# An antibody Fv against an XRE-family HTH domain

The target is the XRE-family HTH domain of a DNA-binding transcriptional regulator from Aneurinibacillus.

Target sequence: MPVLIQRSRLKSLLRQMGKTQRWLAKKIHFPYQRINDYANDRRTMPIEIAINCARALECSVEELFDLEEVSPAEWRSWVASRRKE

Starting Fv, with heavy (HC) and light (LC) chains each numbered sequentially: VH: QVQLLESGGKLVKPGGSLRLSCAASGFTFSSYFMIWIRQAPGKGLEWISYINDDGDAIIYADSLMGRFTISRDNAKNSLYLQMNSLRTEDTAVYYCARGEQPKTNGTVEGLAMDHWGQGTLVTVSS VL: DIVMTQSPLSLPVTPGEPASISCRSSQSLLDSDGYSLLEWYLQKPGQSPQLLIYLASNRYSGVPDRFSGSGSGTDFTLKISRVEAEDAGVYYCMQNEDEPWTFGGGTKVEIK

The predicted pose of the binder on its target:
Amino acid sequence: MPVLIQRSRLKSLLRQMGKTQRWLAKKIHFPYQRINDYANDRRTMPIEIAINCARALECSVEELFDLEEVSPAEWRSWVASRRKE
Amino acid sequence: QVQLLESGGKLVKPGGSLRLSCAASGFTFSSYFMIWIRQAPGKGLEWISYINDDGDAIIYADSLMGRFTISRDNAKNSLYLQMNSLRTEDTAVYYCARGEQPKTNGTVEGLAMDHWGQGTLVTVSS
Amino acid sequence: DIVMTQSPLSLPVTPGEPASISCRSSQSLLDSDGYSLLEWYLQKPGQSPQLLIYLASNRYSGVPDRFSGSGSGTDFTLKISRVEAEDAGVYYCMQNEDEPWTFGGGTKVEIK
Repeated sequence: MPVLIQRSRLKSLLRQMGKTQRWLAKKIHFPYQRINDYANDRRTMPIEIAINCARALECSVEELFDLEEVSPAEWRSWVASRRKE
Repeated sequence: QVQLLESGGKLVKPGGSLRLSCAASGFTFSSYFMIWIRQAPGKGLEWISYINDDGDAIIYADSLMGRFTISRDNAKNSLYLQMNSLRTEDTAVYYCARGEQPKTNGTVEGLAMDHWGQGTLVTVSS
Repeated sequence: DIVMTQSPLSLPVTPGEPASISCRSSQSLLDSDGYSLLEWYLQKPGQSPQLLIYLASNRYSGVPDRFSGSGSGTDFTLKISRVEAEDAGVYYCMQNEDEPWTFGGGTKVEIK
């Protein structure tokens, strides 16, 4: 079954570690406002950023997100919507 | 008998600098997050800054514009706030607070300021 | 920044009567685990603030059961079932869902 990202788990994971979005921004040498945008689902996180966030948090990339299994029809609808962006 | 005692508040001129201290006792200081909060005379509470137990994760309120620095010395059970470029609007009682992280089913959820100091008054005036 | 809006600003109450205080956030305070990261604090006259409620509805140790918190997401309520003279003071909500953390403007409860 294909999966879609429902939301970021960055804020929850950072709380569990006792860290902050500013700490993460500093750790991966990336602007704080962009981390905040990703943490609040205002921007889609690029794969390179996701990989470096996962390395800083010592978790897998998939653990950065709440994932939802979707039907093939839902997946095809999502794929079609990506062509407009 | 958790105790938090702020000190260092005094009258300073605009543009000046001041360092506040918070002495902690009655708990394992190095295991807790610490927070500074201020309250201008007759006004509400304003969260200022947070520092985690290791001291490597810090948040500041946007209103501070980089003028304040939080730090801690776990060997001395002490929390500090260095305040630079002070303005009249920084006049307030400054509180330190201990941050407790509630757990639900073993998962850390949020943060709560379960003990507060008595506060120390900073007055910024000509 | 998440804006926290409290109402009313002032609440005169006769001892023994109930009181209700509202807090609304400019964005959802639900974390990814479904908990609302909202706290209530009381500052009695001449005193430091004290924690009453955490995670929207959990009473902190030693807080009387006449205090109850409710709500989720963006709308929250603190209720006092029978106000006592010692409950006078300013009540603040606060969120720690997103950096920077922010307080509401406060609700002053006065005993008449």

All structures here are modeled, and every effect on binding is a computed estimate, untested by experiment.

## The HC CDR2 edge at target Thr20

The first step, HC I59L, is predicted to be neutral. HC Ile59 rests against target Thr20, whereas leucine leans toward target Arg22. Hydrogen bonds also appear from HC Tyr50 to the target Gly18 backbone and from LC Glu99 to target Tyr32. These bring no net advantage, and the starting design remains the baseline.

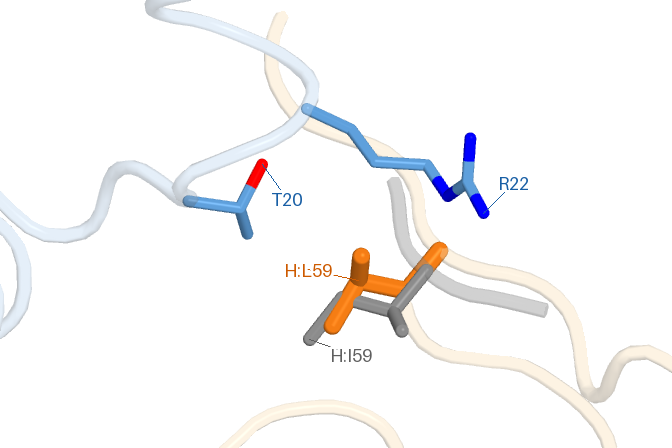
HC I59L with target Thr20 and Arg22, showing the old side chain in gray, the new one in orange and target residues in blue. Here and below, any dashes link polar atoms that lie close in one sampled model; only those that persist from model to model count as bonds in the text.

## The LC loops around target Lys11 and Arg15

LC D31W is predicted to be strongly deleterious. The aspartate forms a salt bridge with target Arg15, and with tryptophan the Fv can no longer be placed reliably. Lost charge, added bulk or both could be responsible.

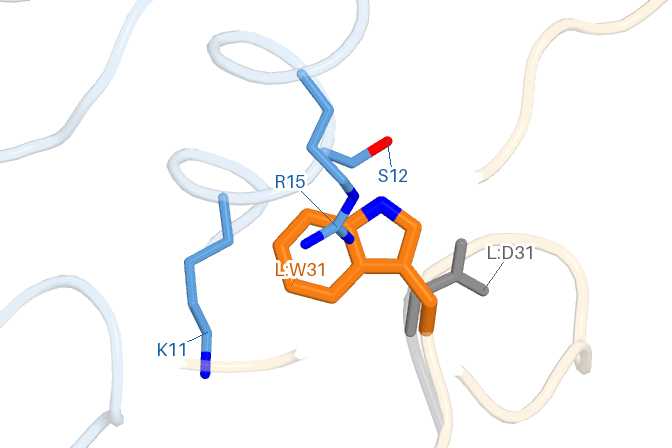
LC D31W laid onto the earlier pose, with target Lys11, Ser12 and Arg15.

Next, LC D98I ranks far worse than the baseline. LC Asp98 lies against target Lys11, pairs with its charge, and hydrogen bonds to target Gln21, Asn36 and Asn40. An isoleucine side chain can make none of these polar interactions, which probably explains why no dependable binding mode emerges.

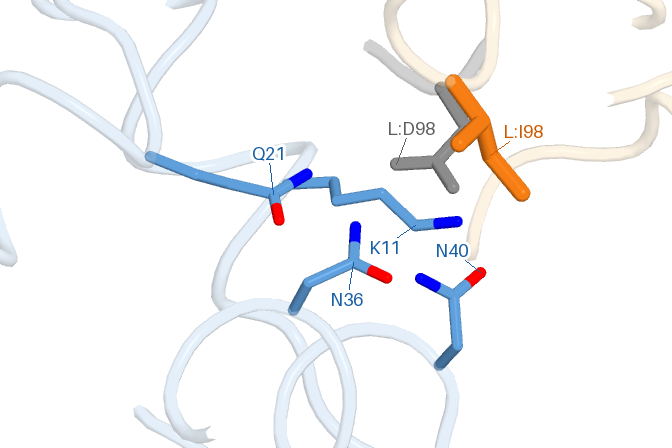
LC D98I laid onto the earlier pose, with target Lys11, Gln21, Asn36 and Asn40.

Serine at the same position, LC D98S, is also predicted to be very harmful, and the docking is again uncertain. Polarity alone seems insufficient: serine is uncharged and likely too short to reach all of the aspartate's partners.

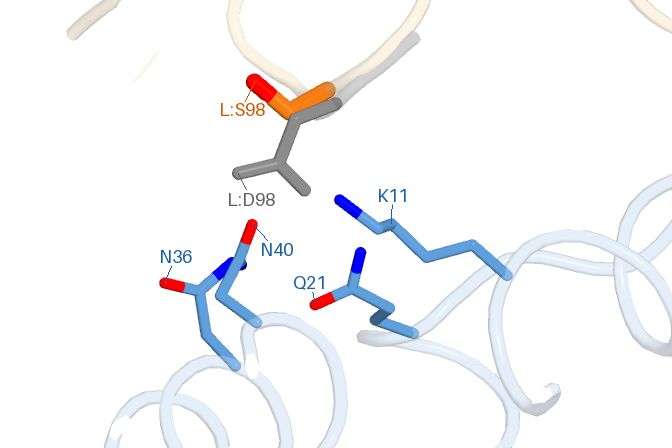
LC D98S superposed on the earlier pose, with target Lys11, Gln21, Asn36 and Asn40.

LC N96P is predicted to be severely damaging. The asparagine only grazes target Arg15, so direct contacts hardly explain why the variant has no convincing placement. Proline restricts the backbone and may distort the stretch of CDR3 that presents LC Glu97 and Asp98.

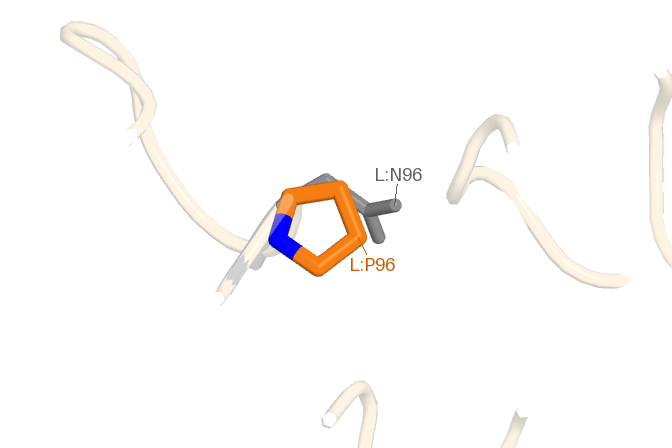
LC N96P laid onto the earlier pose, with no target residue close enough to draw.

One residue along, LC E97F ranks far worse. The glutamate sits against target Lys11 and forms a salt bridge with it, while its backbone hydrogen bonds to target Arg15. With phenylalanine the complex is poorly defined, plausibly because a bulky, uncharged ring is a poor match for this basic patch.

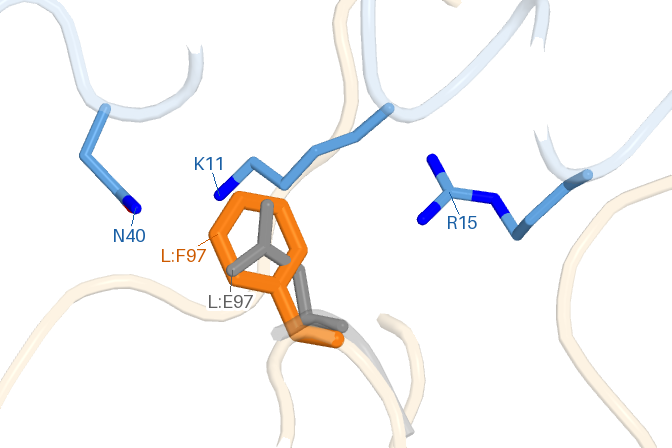
LC E97F superposed on the earlier pose, with target Lys11, Arg15 and Asn40.

## Along HC CDR2

HC I58A is predicted to be highly deleterious. The isoleucine has only glancing contact with target Thr20 and Arg22. In the variant the Fv docks differently, leaving the alanine just brushing target Gly18. The larger side chain may support the local fold that positions its neighbors, though its target contacts cannot establish that.

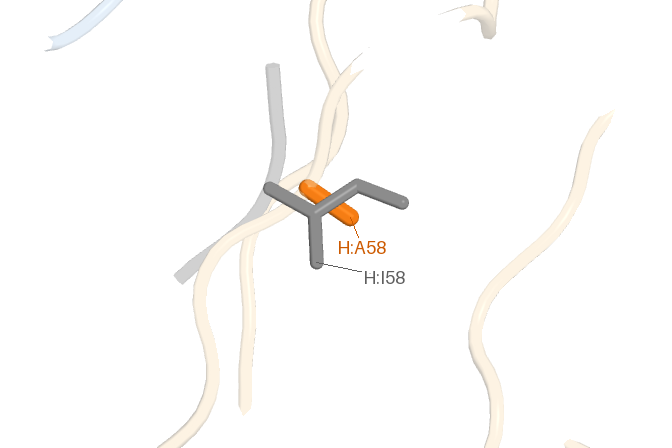
HC I58A with the old binder laid onto the new pose and no target residue near enough to draw.

The next mutation, HC D53N, is predicted to be beneficial and becomes the baseline. Neither side chain touches the target consistently. Elsewhere, HC Val108 in CDR3 settles against target Arg15 and Gln16, while LC Glu97 loses its backbone hydrogen bond to target Arg15. The effect looks indirect, perhaps from removing a charge near HC Asp54 and Asp56, but the contacts leave the cause open.

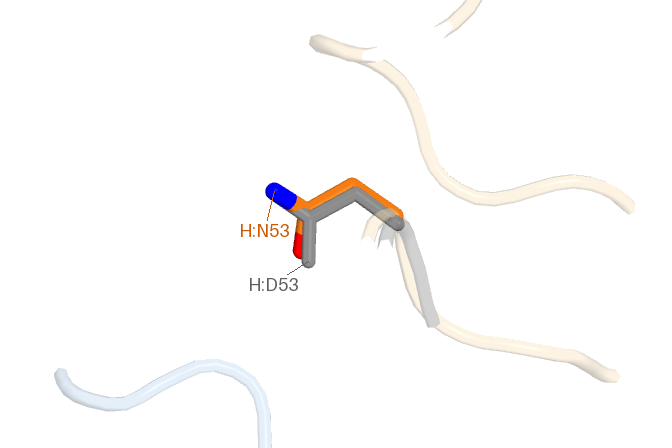
HC D53N, with no target residue close enough to draw.

Against this new baseline, HC I59N ranks far worse. The isoleucine's contact with target Thr20 gives way to packing and a hydrogen bond with target Arg22, which HC Met65 now also touches, and LC Asp33 picks up a bond to target Ser12. However, HC Val108 leaves target Gln16, and hydrogen bonds are lost from LC Gln27 to target Asn40 and from LC Asp98 to target Gln21. A polar residue here may draw the Fv toward the arginine at the expense of distant contacts.

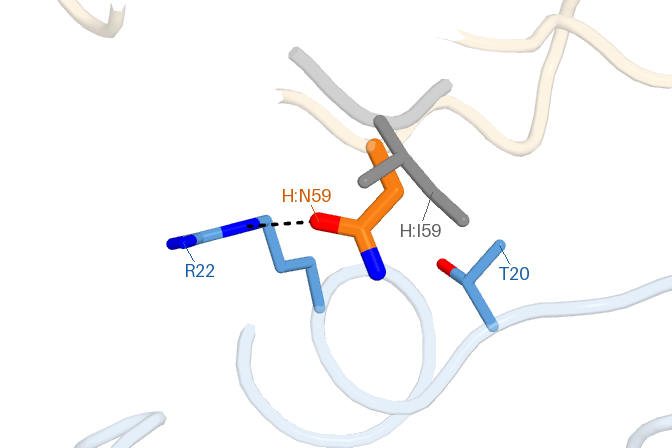
HC I59N with target Thr20 and Arg22.

HC I59L, now on the HC Asn53 background, is predicted to be harmless but no improvement, and is not kept. Leucine touches both target Thr20 and Arg22. LC Ser32 meets target Arg9, LC Asp33 bonds to target Ser12, and the LC Glu97 backbone bond returns, but HC Val108 withdraws from target Arg15 and Gln16. Since leucine reaches the same arginine without penalty, asparagine's problem was more likely its polarity than that contact itself.

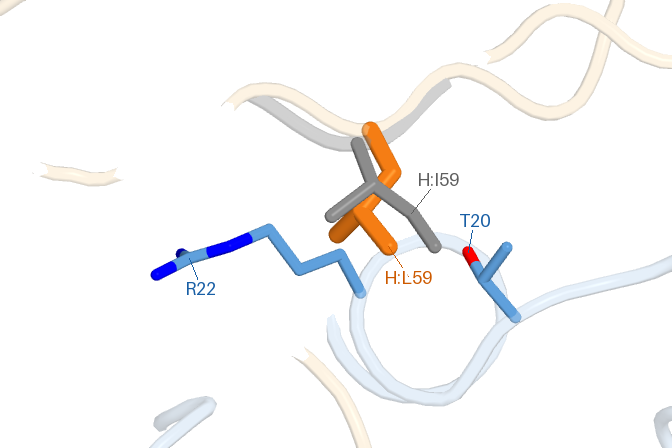
HC I59L with target Thr20 and Arg22.

HC Y50F is predicted to be advantageous and is carried forward. Either ring lies against target Thr20, so the hydroxyl is unnecessary for that contact. LC Glu97 regains its backbone hydrogen bond to target Arg15, while HC Val108 loses its packing against that residue. Phenylalanine may offer the same surface without the cost of partly burying a polar group.

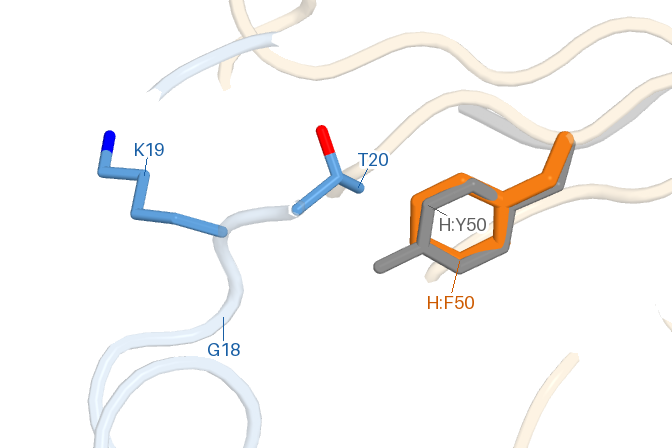
HC Y50F with target Gly18, Lys19 and Thr20.

## The target's Arg7 to Lys19 segment

LC S32N ranks better and joins the baseline. Serine only skims target Arg7, Ser8, Arg9, Ser12 and Asp66. Asparagine lies along target Arg9 and hydrogen bonds to the target's Ser8 backbone, Ser12 and Asp66, and the backbones of LC Leu30 and Asp31 now bond to target Arg7. The longer amide, both donor and acceptor, seems to suit this polar patch well enough to outweigh the salt bridges lost from LC Asp31 to target Arg15 and from LC Asp33 to target Arg9.

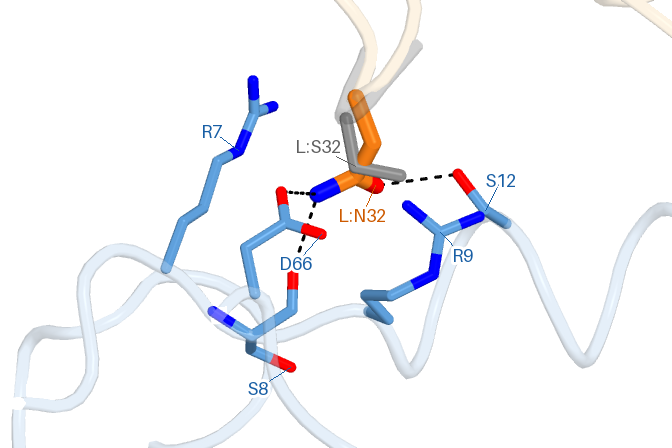
LC S32N with target Arg7, Ser8, Arg9, Ser12 and Asp66.

The following step, LC E97D, is predicted to be neutral, leaving the baseline unchanged. By now the glutamate forms salt bridges with both target Arg7 and Lys11. Aspartate keeps only the Lys11 bridge, without the packing there or the backbone bond to target Arg15, and LC Asn32 loses its bond to target Ser12. Taken with the phenylalanine result, this suggests that a negative charge near target Lys11 matters more than reach.

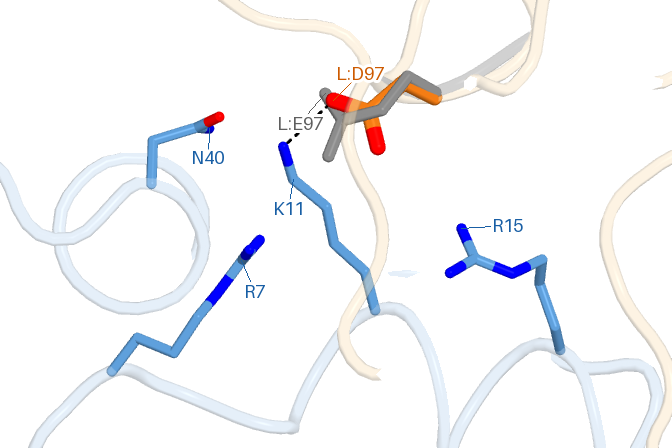
LC E97D with target Arg7, Lys11, Arg15 and Asn40.

HC D54F is predicted to be tolerated, with no gain, and is not retained. The aspartate is at the limit of contact with target Lys19, and phenylalanine finds no lasting partner. This position appears too peripheral for the swap to matter.

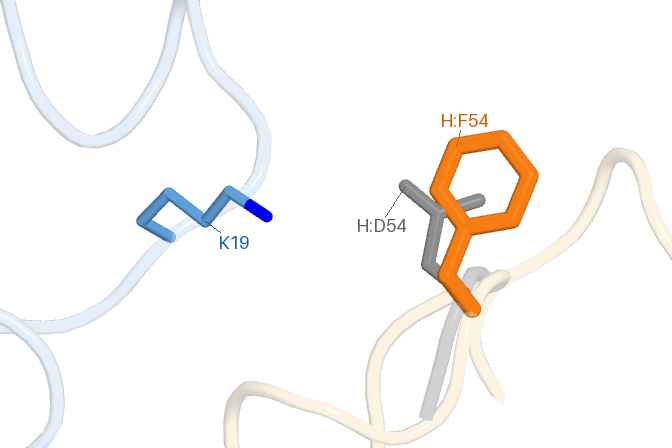
HC D54F with target Lys19.

LC L37G is predicted to be harmful. Leucine rests against target Arg15, whereas glycine makes no stable contact. LC Asp31 recovers its salt bridge to that arginine but gives up its backbone bond to target Arg7. LC Asn32 also loses its bond to target Ser12, and LC Glu97 its packing against target Lys11. The leucine probably provides a nonpolar shelf for the arginine and helps steady the surrounding loop.

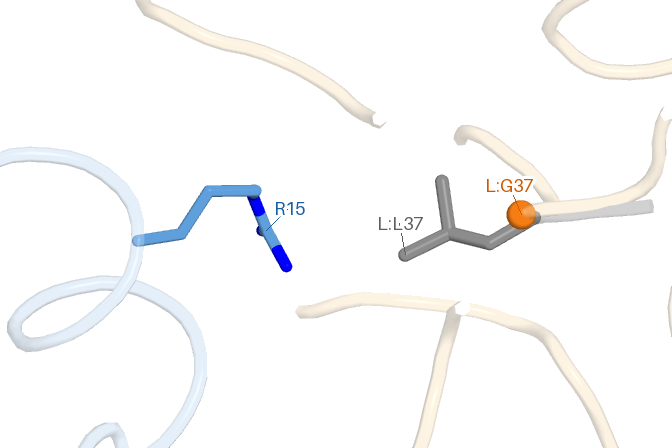
LC L37G with target Arg15.

## The polar site between target Lys11 and Asn40

With LC D98V, the design ranks far worse. The aspartate's network with target Lys11, Gln21, Asn36 and Asn40 is intact in the baseline, but the variant gives no trustworthy docking. As with isoleucine, a branched hydrocarbon presumably leaves these polar partners unsatisfied.

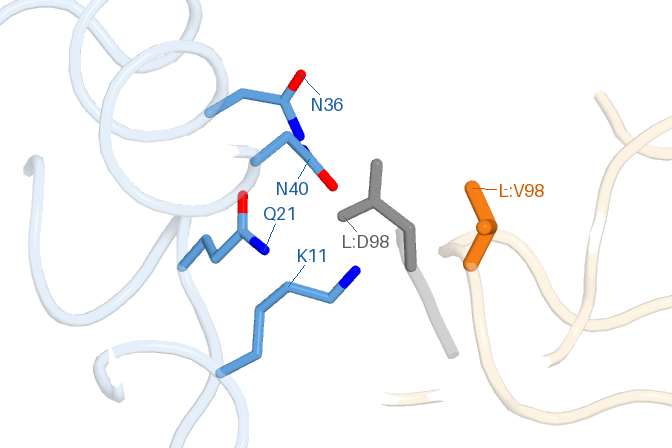
LC D98V laid onto the earlier pose, with target Lys11, Gln21, Asn36 and Asn40.

LC D98E is predicted to be strongly damaging too. Glutamate preserves the salt bridge to target Lys11 and the bonds to target Asn36 and Asn40, but loses the packing against that lysine and the bond to target Gln21. Although LC Asn32 gains packing against target Ser12, hydrogen bonds disappear from LC Gln27 to target Asn40, from the HC Val108 backbone to target Gln16, and from the LC Leu30 backbone to target Arg7. The extra methylene seems to push the interface out of register, so length appears to count alongside charge.

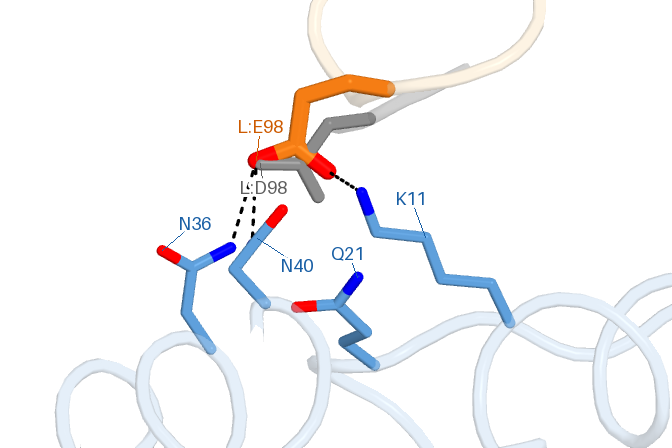
LC D98E with target Lys11, Gln21, Asn36 and Asn40.

## The HC CDR2 tip at target Lys19

HC D56F ranks worse than the baseline. Aspartate forms a salt bridge with target Lys19, while phenylalanine makes only marginal contact with target Lys19 and Trp23. The ring apparently gains too little packing to replace the charge pair.

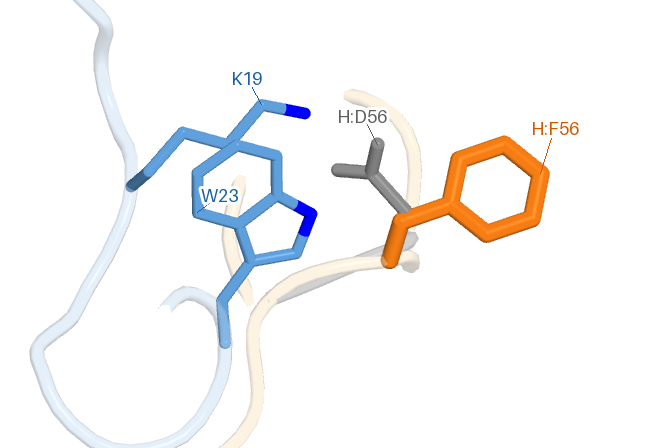
HC D56F with target Lys19 and Trp23.

## The interface as a whole

The best design combines HC Y50F/D53N with LC S32N. It ranks far better than the start, and its interface is predicted with confidence.

Final sequences: VH: QVQLLESGGKLVKPGGSLRLSCAASGFTFSSYFMIWIRQAPGKGLEWISFINNDGDAIIYADSLMGRFTISRDNAKNSLYLQMNSLRTEDTAVYYCARGEQPKTNGTVEGLAMDHWGQGTLVTVSS VL: DIVMTQSPLSLPVTPGEPASISCRSSQSLLDNDGYSLLEWYLQKPGQSPQLLIYLASNRYSGVPDRFSGSGSGTDFTLKISRVEAEDAGVYYCMQNEDEPWTFGGGTKVEIK

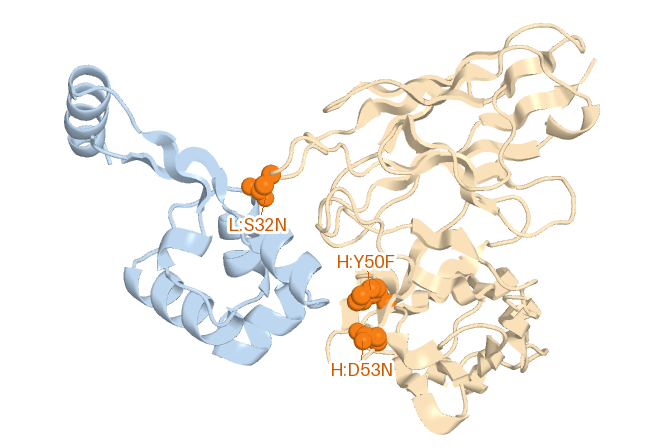
The final complex, with the target in pale blue, the binder in pale orange and side chains that differ from the start as orange spheres.

The predictions favor an acidic LC CDR3 facing target Lys11. LC 98 needs aspartate, as no shorter, longer or hydrophobic replacement tried comes close, while LC 97 accepts either acid. In LC CDR1, asparagine is preferred at 32 for its hydrogen bonds around target Ser8, Ser12 and Asp66, and leucine at 37 for its contact with target Arg15.

Around target Thr20, the models favor nonpolar side chains: phenylalanine at HC 50 and isoleucine or leucine at HC 59. Aspartate at HC 56 complements target Lys19, and asparagine is preferred at HC 53 despite having no steady contact.

The changes to avoid are aromatic rings in place of the acids at LC 31, LC 97 and HC 56, asparagine at HC 59, and glycine at LC 37. Proline at LC 96 and alanine at HC 58 are also strongly disfavored, so a residue that scarcely meets the target is not necessarily free to change.